# Mutating a helical minibinder against YycF

The target, from the Bacillota transcriptional regulatory protein YycF: MEIKIEGLFINPYKRTVIDKNDKHIYLTAKEFDLLYFLSSHKGQVFTKEQIYENVWGYDNAPDASNLSSFIRKLRLKIEPHPDNPRYIITVWGVGYKFSEK

The starting binder, 66 residues long: SRRRLRRLLDRLLRAYQQSRDRRFRRVLLNAMIATSRAILATGPPPGERRFVQNVLDEAEDEKEEQ

Co-folded model of the target and the binder:
Amino acid sequence: MEIKIEGLFINPYKRTVIDKNDKHIYLTAKEFDLLYFLSSHKGQVFTKEQIYENVWGYDNAPDASNLSSFIRKLRLKIEPHPDNPRYIITVWGVGYKFSEK
Amino acid sequence: SRRRLRRLLDRLLRAYQQSRDRRFRRVLLNAMIATSRAILATGPPPGERRFVQNVLDEAEDEKEEQ
């Protein structure tokens, strides 16, 4: 299901992300999977473990320390202000969520 | 005391989320790390320990990415 949010158009069938200026944002396969997972569950907070299980699966989960770096790389590609993100929100002490707005 | 340290950590987290200044954010991260370590040293209950440990890990990751 396509996800349309302010400034981003996420197409899971084409696996594309297009910004408000109609420009393609290039994501790796796992970057797309992470973005689509979170944006499909707006407002729901997921722990690092839950994100690993849902995006990478139990057999392929990376080291927990790698998720924050992966999130940072994704933010650099999709956030207007990566240091003050509007899409992928850190819920300190718990995990991450996709913004409801 | 652990309660005072926890109140400080909560204030630091709020300040960090509201700050846009790069240098001030770095100061806040260092304070969050130190405060988290101090709380953990008091031997908090498992739930609080898990929460504060996550904050510590997240703050260290954020500092490394800057």
């Amino acid at each position: 299901m396509e996800i349309k949010i302010e400034g981003l158009f996420i197409n899971p069938y084409k696996r594309t992300v297009i910004d408000k200026n109609d420009k393609h944002i290039y994501l790796t396969a796992k970057e797309f999977d992470l973005l689509y997972f979170l944006s499909s569950h707006k407002g729901q907070v997921f722990t690092k473990e839950q994100i690993y299980e849902n995006v990478w699966g139990y057999d392929n989960a990376p080291d927990a320390s790698n998720l924050s770096s992966f999130i940072r790389k994704l933010r650099l590609k999709i956030e207007p202000h990566p240091d003050n993100p509007r899409y992928i929100i850190t819920v300190w002490g718990v995990g991450y969520k996709f913004s409801e707005k | 005391s652990r309660r005072r340290l926890r109140r400080l950590l909560d204030r630091l987290l709020r300040a960090y989320q509201q700050s846009r200044d790069r240098r001030f954010r770095r100061v806040l991260l260092n304070a969050m790390i130190a405060t988290s370590r101090a709380i953990l040293a008091t031997g908090p209950p498992p739930g609080e320990r898990r929460f504060v440990q996550n904050v510590l890990d997240e703050a260290e990751d954020e500092k490394e990415e800057q």

The site centred on the target's W92 and G93, in a loop between the strands carrying T90 and V91 on one side and V94 to Y96 on the other. Around it lay helical residues, including K48, E49, S68, R72, R75 and L76, and a loop bearing P82 and D83.

All three binder helices met target W92 at the start, through L13, Y16 and Q17 on helix 1, M32 on helix 2, and V55, E58 and E62 on helix 3. Each mutant was compared with its parent, the best design up to that point. All structures and binding outcomes here were computed, and none was measured.

## F51->L and A59->V

With F51->L and A59->V, the binder was predicted to hold the target less firmly. In the parent's helix 3, F51 lay against target G93 and A59 just grazed W92. Leucine may have covered the glycine less well than a flat ring, or valine may have suited the helix poorly, but the mutant gave no reliable structure to check.

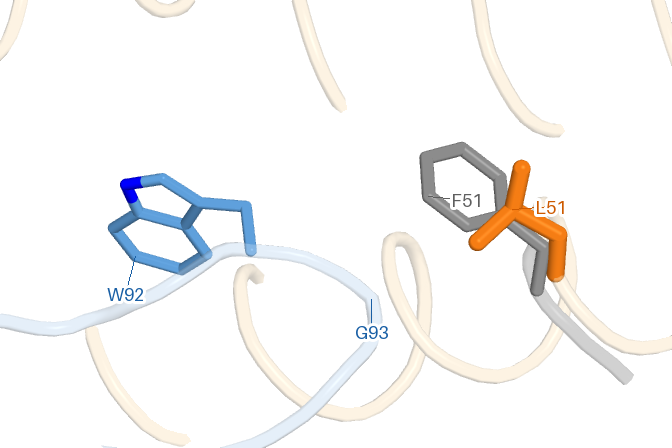
F51->L near target W92 and G93, with the old side chain gray, the new one orange and target residues blue. Dashes in these pictures mark polar contacts in a single prediction; some don't hold up in repeat predictions, and the text doesn't count them.

## M32->F and D61->H

The modelled effect of M32->F and D61->H on binding was negative. Binder M32 had rested on target W92, while D61 on helix 3 hydrogen-bonded to target S68. Both replacements brought rigid rings that could be harder to accommodate, though the complex was too uncertain to show a clash.

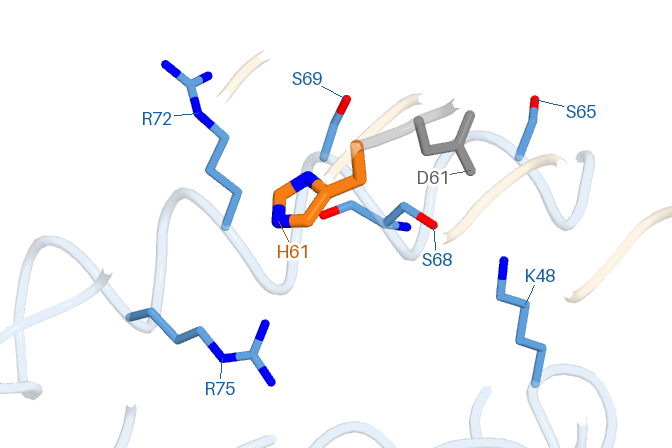
D61->H among target residues including S68, S69 and R72.

## N54->D and V55->I

Predicted binding went down with N54->D and V55->I. On helix 3, N54 had hydrogen-bonded to the backbone of target G93, and V55 had touched W92. Aspartate lacks asparagine's side-chain donor, and isoleucine adds bulk. Either might have mattered, and there was no dependable pose to tell them apart.

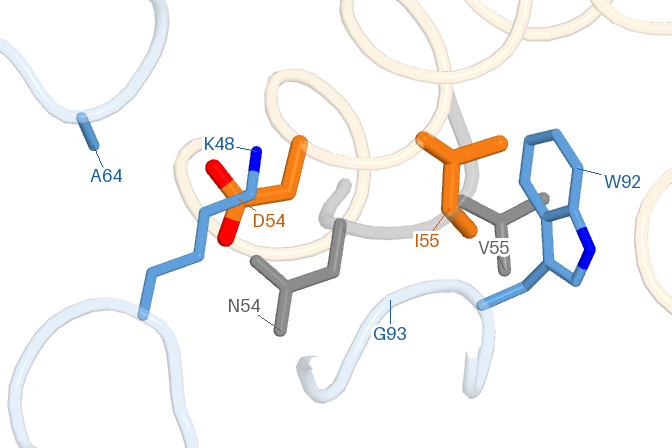
N54->D and V55->I near target K48, W92 and G93.

## F51->I and V55->L

When F51->I and V55->L were tried, binding dropped in the model. Both binder positions stayed hydrophobic, so shape may count where they meet target G93 and W92. The new side chains could not be placed with confidence.

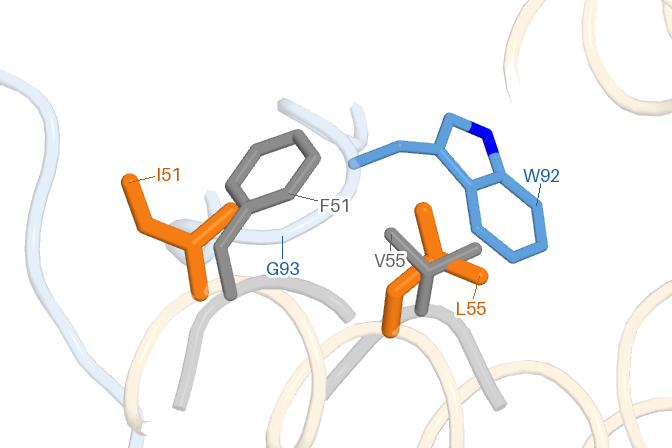
F51->I and V55->L beside target W92 and G93.

## A59->L and E65->Q

With A59->L and E65->Q, the binder was expected to hold the target about as firmly, and the parent was kept. E65, at the end of helix 3, had touched target S69 and formed a salt bridge with R72. Glutamine removes that charge, hinting that the bridge was dispensable, although L59 could have compensated and the pose was unresolved.

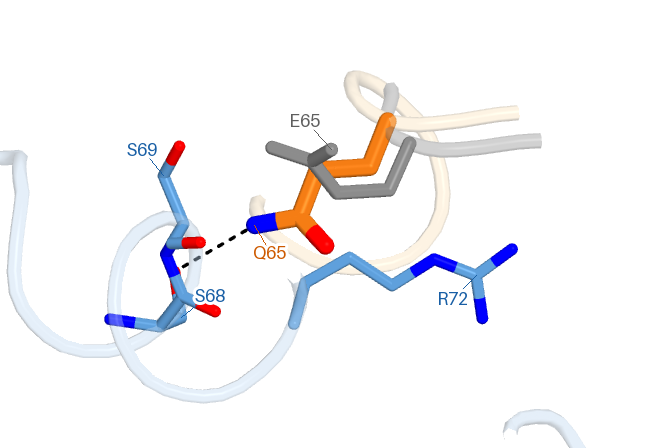
E65->Q near target S68, S69 and R72.

## A15->L and N54->D

A15->L and N54->D had a negative effect on computed binding. A15, on helix 1, made no lasting target contact, whereas binder N54 bonded to the target's G93 backbone. A second loss involving N54->D made the missing amide the likelier cause, but that mutation never appeared alone, and no trustworthy structure emerged.

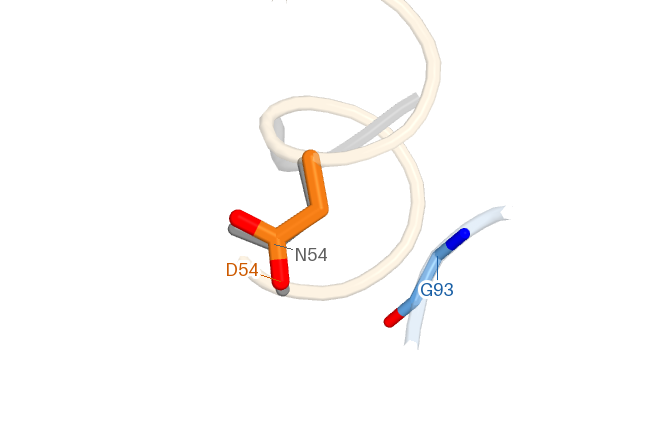
N54->D next to target G93.

## L13->I and E65->L

Predicted binding went up sharply with L13->I and E65->L, and this mutant became the parent. Binder I13 touched target W92 much as leucine had. L65 gave up the salt bridge to target R72 and the contact with S69, settling against R72, L76 and P82. Leucine, proline and the aliphatic stem of arginine offer a greasy patch that plausibly suits leucine better than glutamate.

The binder also shifted, pairing its D57 with target K48 and bringing its E58 onto T90 and its A59 onto W92. The gain could not be assigned to either mutation alone.

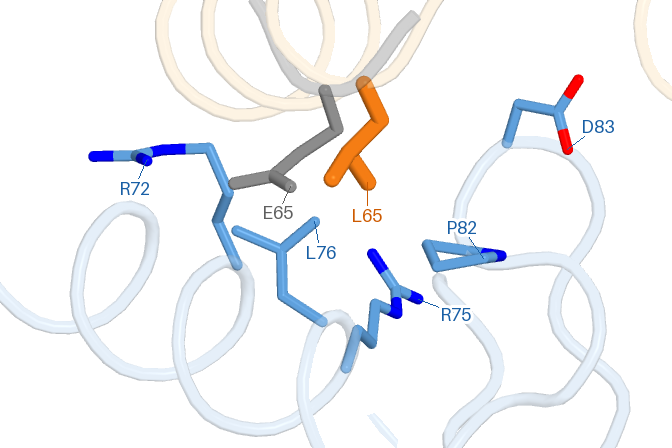
E65->L near target R72, L76 and P82, with the old binder superimposed on the new pose.

## E58->Q

E58->Q was tried alone, and modelled binding rose greatly. In the middle of helix 3, glutamate had lain against target T90 and W92 and hydrogen-bonded to the G93 backbone. Glutamine kept those contacts and added bonds to the backbone of V91 and G95, although binder E64 lost touch with target R72.

An amide can donate hydrogen bonds to backbone carbonyls, which a carboxylate cannot, and it costs less to remove from water. That probably explained the large effect of so small a change in shape. Q58 was carried forward.

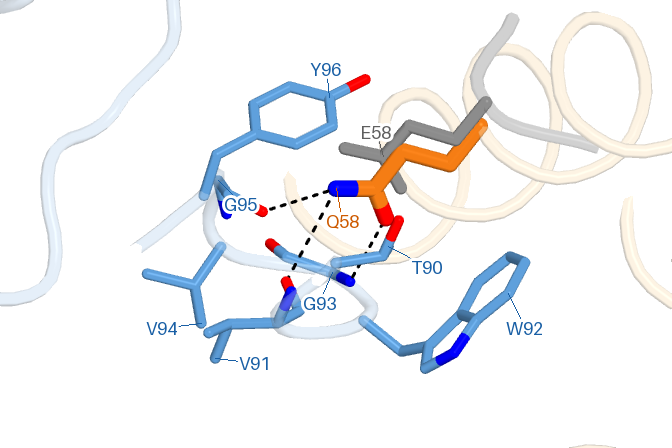
E58->Q against the target segment from T90 to Y96.

## M32->I and Q58->E

With M32->I and Q58->E, the binder held the target far less firmly in the prediction. Binder I32 no longer kept contact with target W92, and E58 lost the backbone bonds to V91 and G95. Undoing the previous gain seemed explanation enough, leaving the cost of isoleucine unclear.

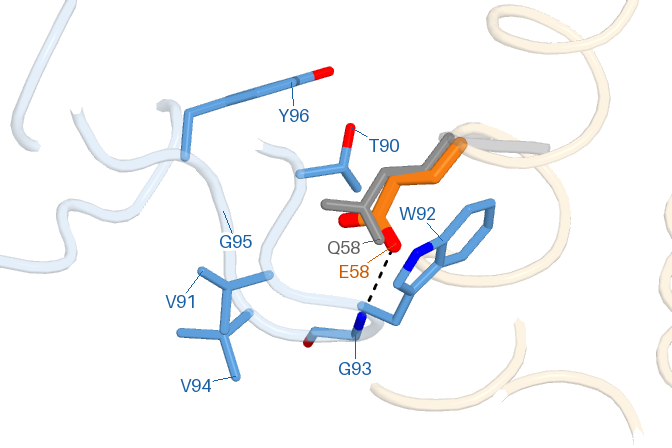
Q58->E beside target V91, W92, G93 and G95.

## N54->L and A59->F

The computed effect of N54->L and A59->F was strongly negative. Binder L54 still touched target G93 but lost the hydrogen bond. F59 remained on target W92, while binder Q17 and M32 came away from it, as though the larger ring had crowded them out. Target K48 also swapped its salt-bridge partner from binder D57 to D61. The lost bond and the added bulk may both have contributed.

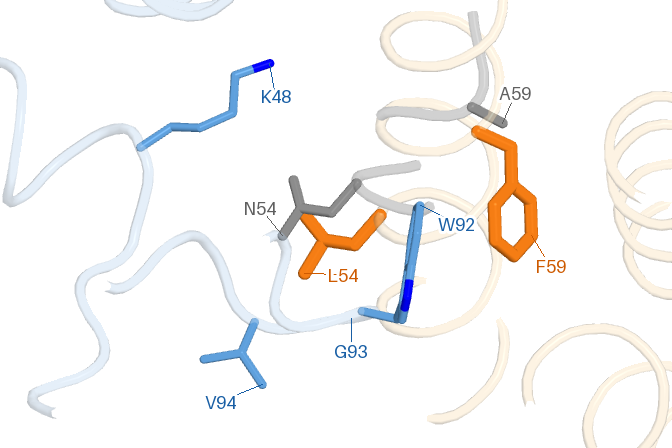
N54->L and A59->F with target K48, W92, G93 and V94.

## Y16->V and M32->V

Predicted binding stayed about level with Y16->V and M32->V, and neither was retained. Binder V16 still reached target W92, V32 did not, and nearby L29 on helix 2 came into contact with it. This side of the pocket apparently could repack around smaller hydrophobic residues.

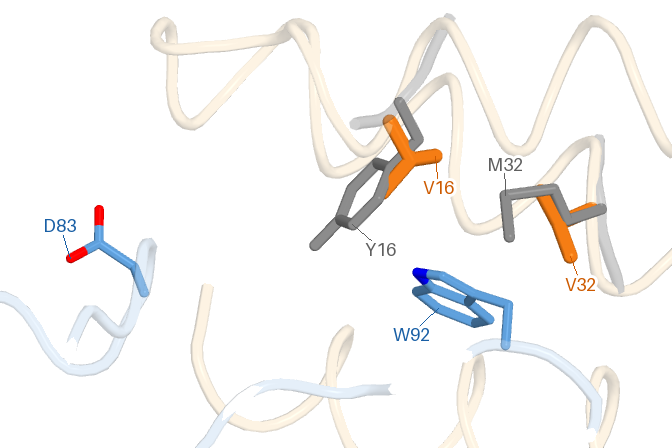
Y16->V and M32->V near target D83 and W92.

## S36->L and Q58->D

When S36->L and Q58->D were tried, modelled binding fell steeply. Position 36 on helix 2 had no persistent target contact before or after. Binder D58 formed a salt bridge with target K48 but lost the V91 and G95 backbone bonds, presumably because it is shorter and has no side-chain donor.

The binder also lost D57's bridge to K48, N54's bond to G93 and Q17's contact with W92. The new charge pair evidently did not make up the difference, though an effect of L36 on the fold remained possible.

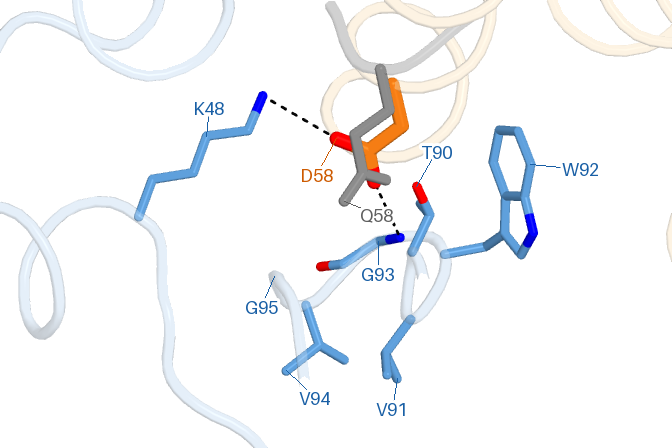
Q58->D with target K48 and the segment from T90 to G95.

## R50->K and D61->A

With R50->K and D61->A, the binder was predicted to hold the target more firmly, and both helix 3 mutations entered the parent. R50 had only brushed target E49, whereas K50 made a salt bridge with it. In the outgoing parent, D61 touched target S68 without its original hydrogen bond, and alanine preserved that touch. The benefit could have come from the new bridge, from shedding an unpaired charge, or from alanine's preference for helices.

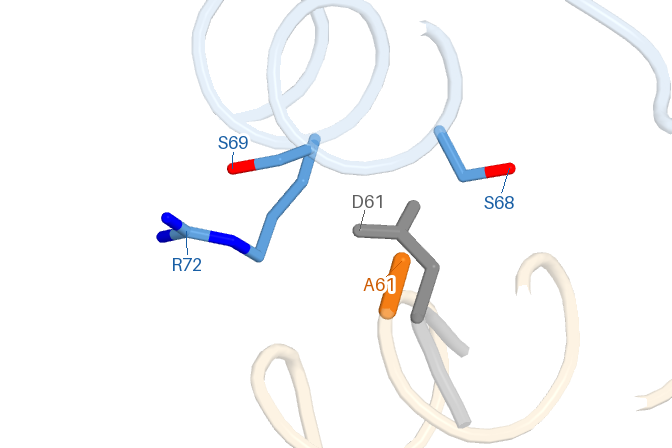
D61->A facing target S68, S69 and R72.

## M32->I and Q58->E on the K50, A61 parent

The effect of M32->I and Q58->E on predicted binding was strongly negative here too. Binder I32 withdrew from target W92, and E58 exchanged its backbone bonds for hydrogen bonds to target S68 and Y96. Bonds from binder E62 to target T90 and from binder Q66 to the target's D83 backbone also disappeared. Glutamate's new partners seemed poor substitutes.

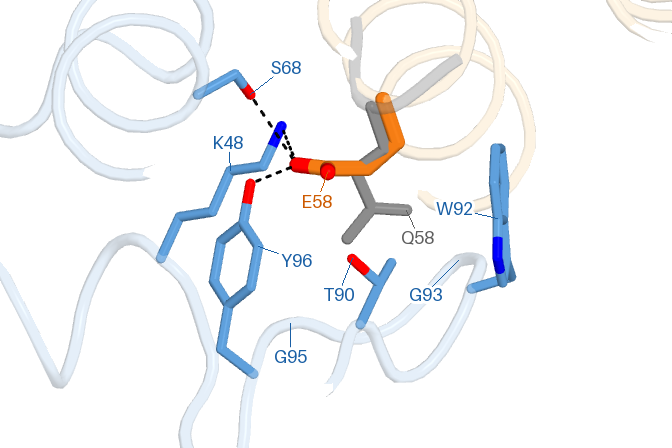
Q58->E near target S68, T90, W92 and Y96.

## M32->F and E62->A

Computed binding went down a long way with M32->F and E62->A. Binder F32 stayed against target W92. On helix 3, E62 had paired with target R75, hydrogen-bonded to T90 and leaned on W92, and alanine kept only a glancing contact with the tryptophan. Binder Q66 also lost its bond to target D83. The contacts pointed to E62->A, but M32->F had featured in an earlier loss and could have shared the blame.

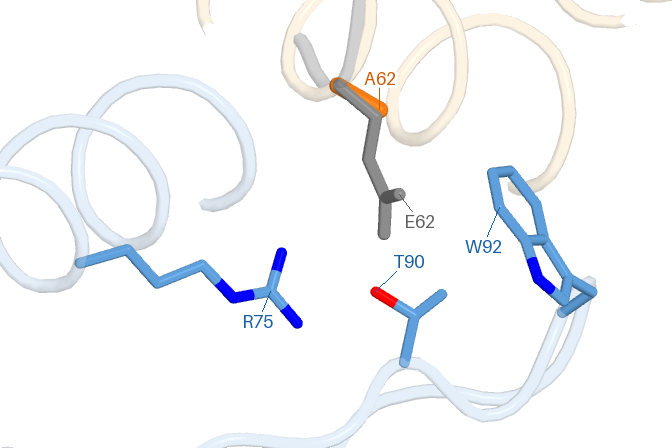
E62->A beside target R75, T90 and W92.

## E62->R

E62->R was tried, and binding held roughly steady in the model, leaving the parent unchanged. Arginine put a like charge near target R75, yet kept the T90 bond and W92 contact and reached D83 and P85. Binder L65 gained contact with D83, while binder R25 and Q66 lost their bonds to its backbone. Since charge reversal was tolerated, length and hydrogen bonding probably mattered more here than the salt bridge.

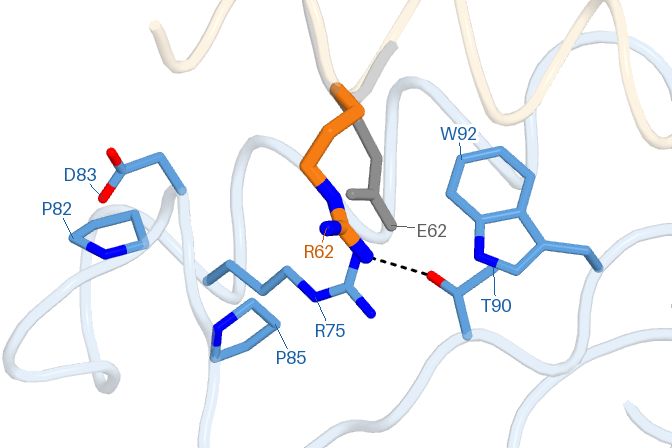
E62->R among target R75, D83, P85, T90 and W92.

## Q58->E

With Q58->E alone, the binder was predicted to hold the target far less firmly. Glutamate paired with target K48 and hydrogen-bonded to S68 and Y96, but abandoned the backbone of V91, G93 and G95. Binder E62 and Q66 again lost their bonds to target T90 and D83. Replacing the amide with an acid was therefore enough for a large loss without M32->I.

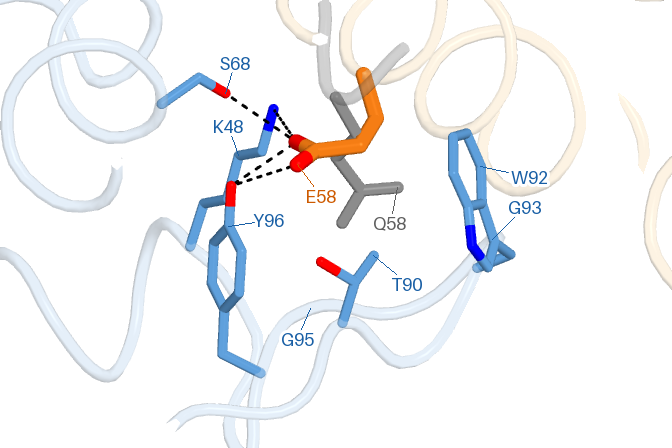
Q58->E with target K48, S68, G93, G95 and Y96.

## The best design and what the target favors

The best design carried L13->I, R50->K, E58->Q, D61->A and E65->L. It was predicted to bind far better than the start, and its interface was modelled with confidence.

Its sequence: SRRRLRRLLDRLIRAYQQSRDRRFRRVLLNAMIATSRAILATGPPPGERKFVQNVLDQAEAEKELQ

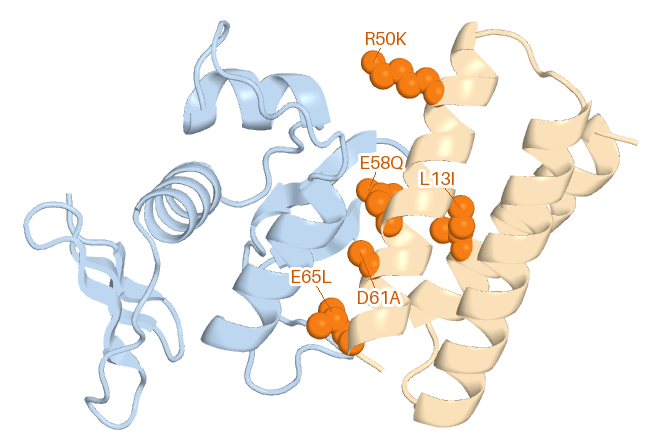
The final complex, with the target pale blue, the binder pale orange and side chains that differ from the start as orange spheres.

The predictions favor a binder that surrounds target W92 and hydrogen-bonds to the neighbouring backbone. The clearest preference is for glutamine at binder position 58, facing target V91, G93 and G95. Paired mutations also support asparagine at 54 against target G93, leucine at 65 on the R72, L76 and P82 patch, and lysine at 50 opposite E49 together with alanine at 61.

Around the tryptophan, the favored binder uses I13, F51, V55 and A59, with a long hydrogen-bonding residue of either charge at 62. Positions 16 and 32 appear to tolerate valine together. The predictions argue most strongly against an acid at 58, even one that gains a salt bridge. Less directly, they discourage losing the amide at 54, reshaping 51 and 55, trimming 62 to alanine, or putting phenylalanine at 32 or 59.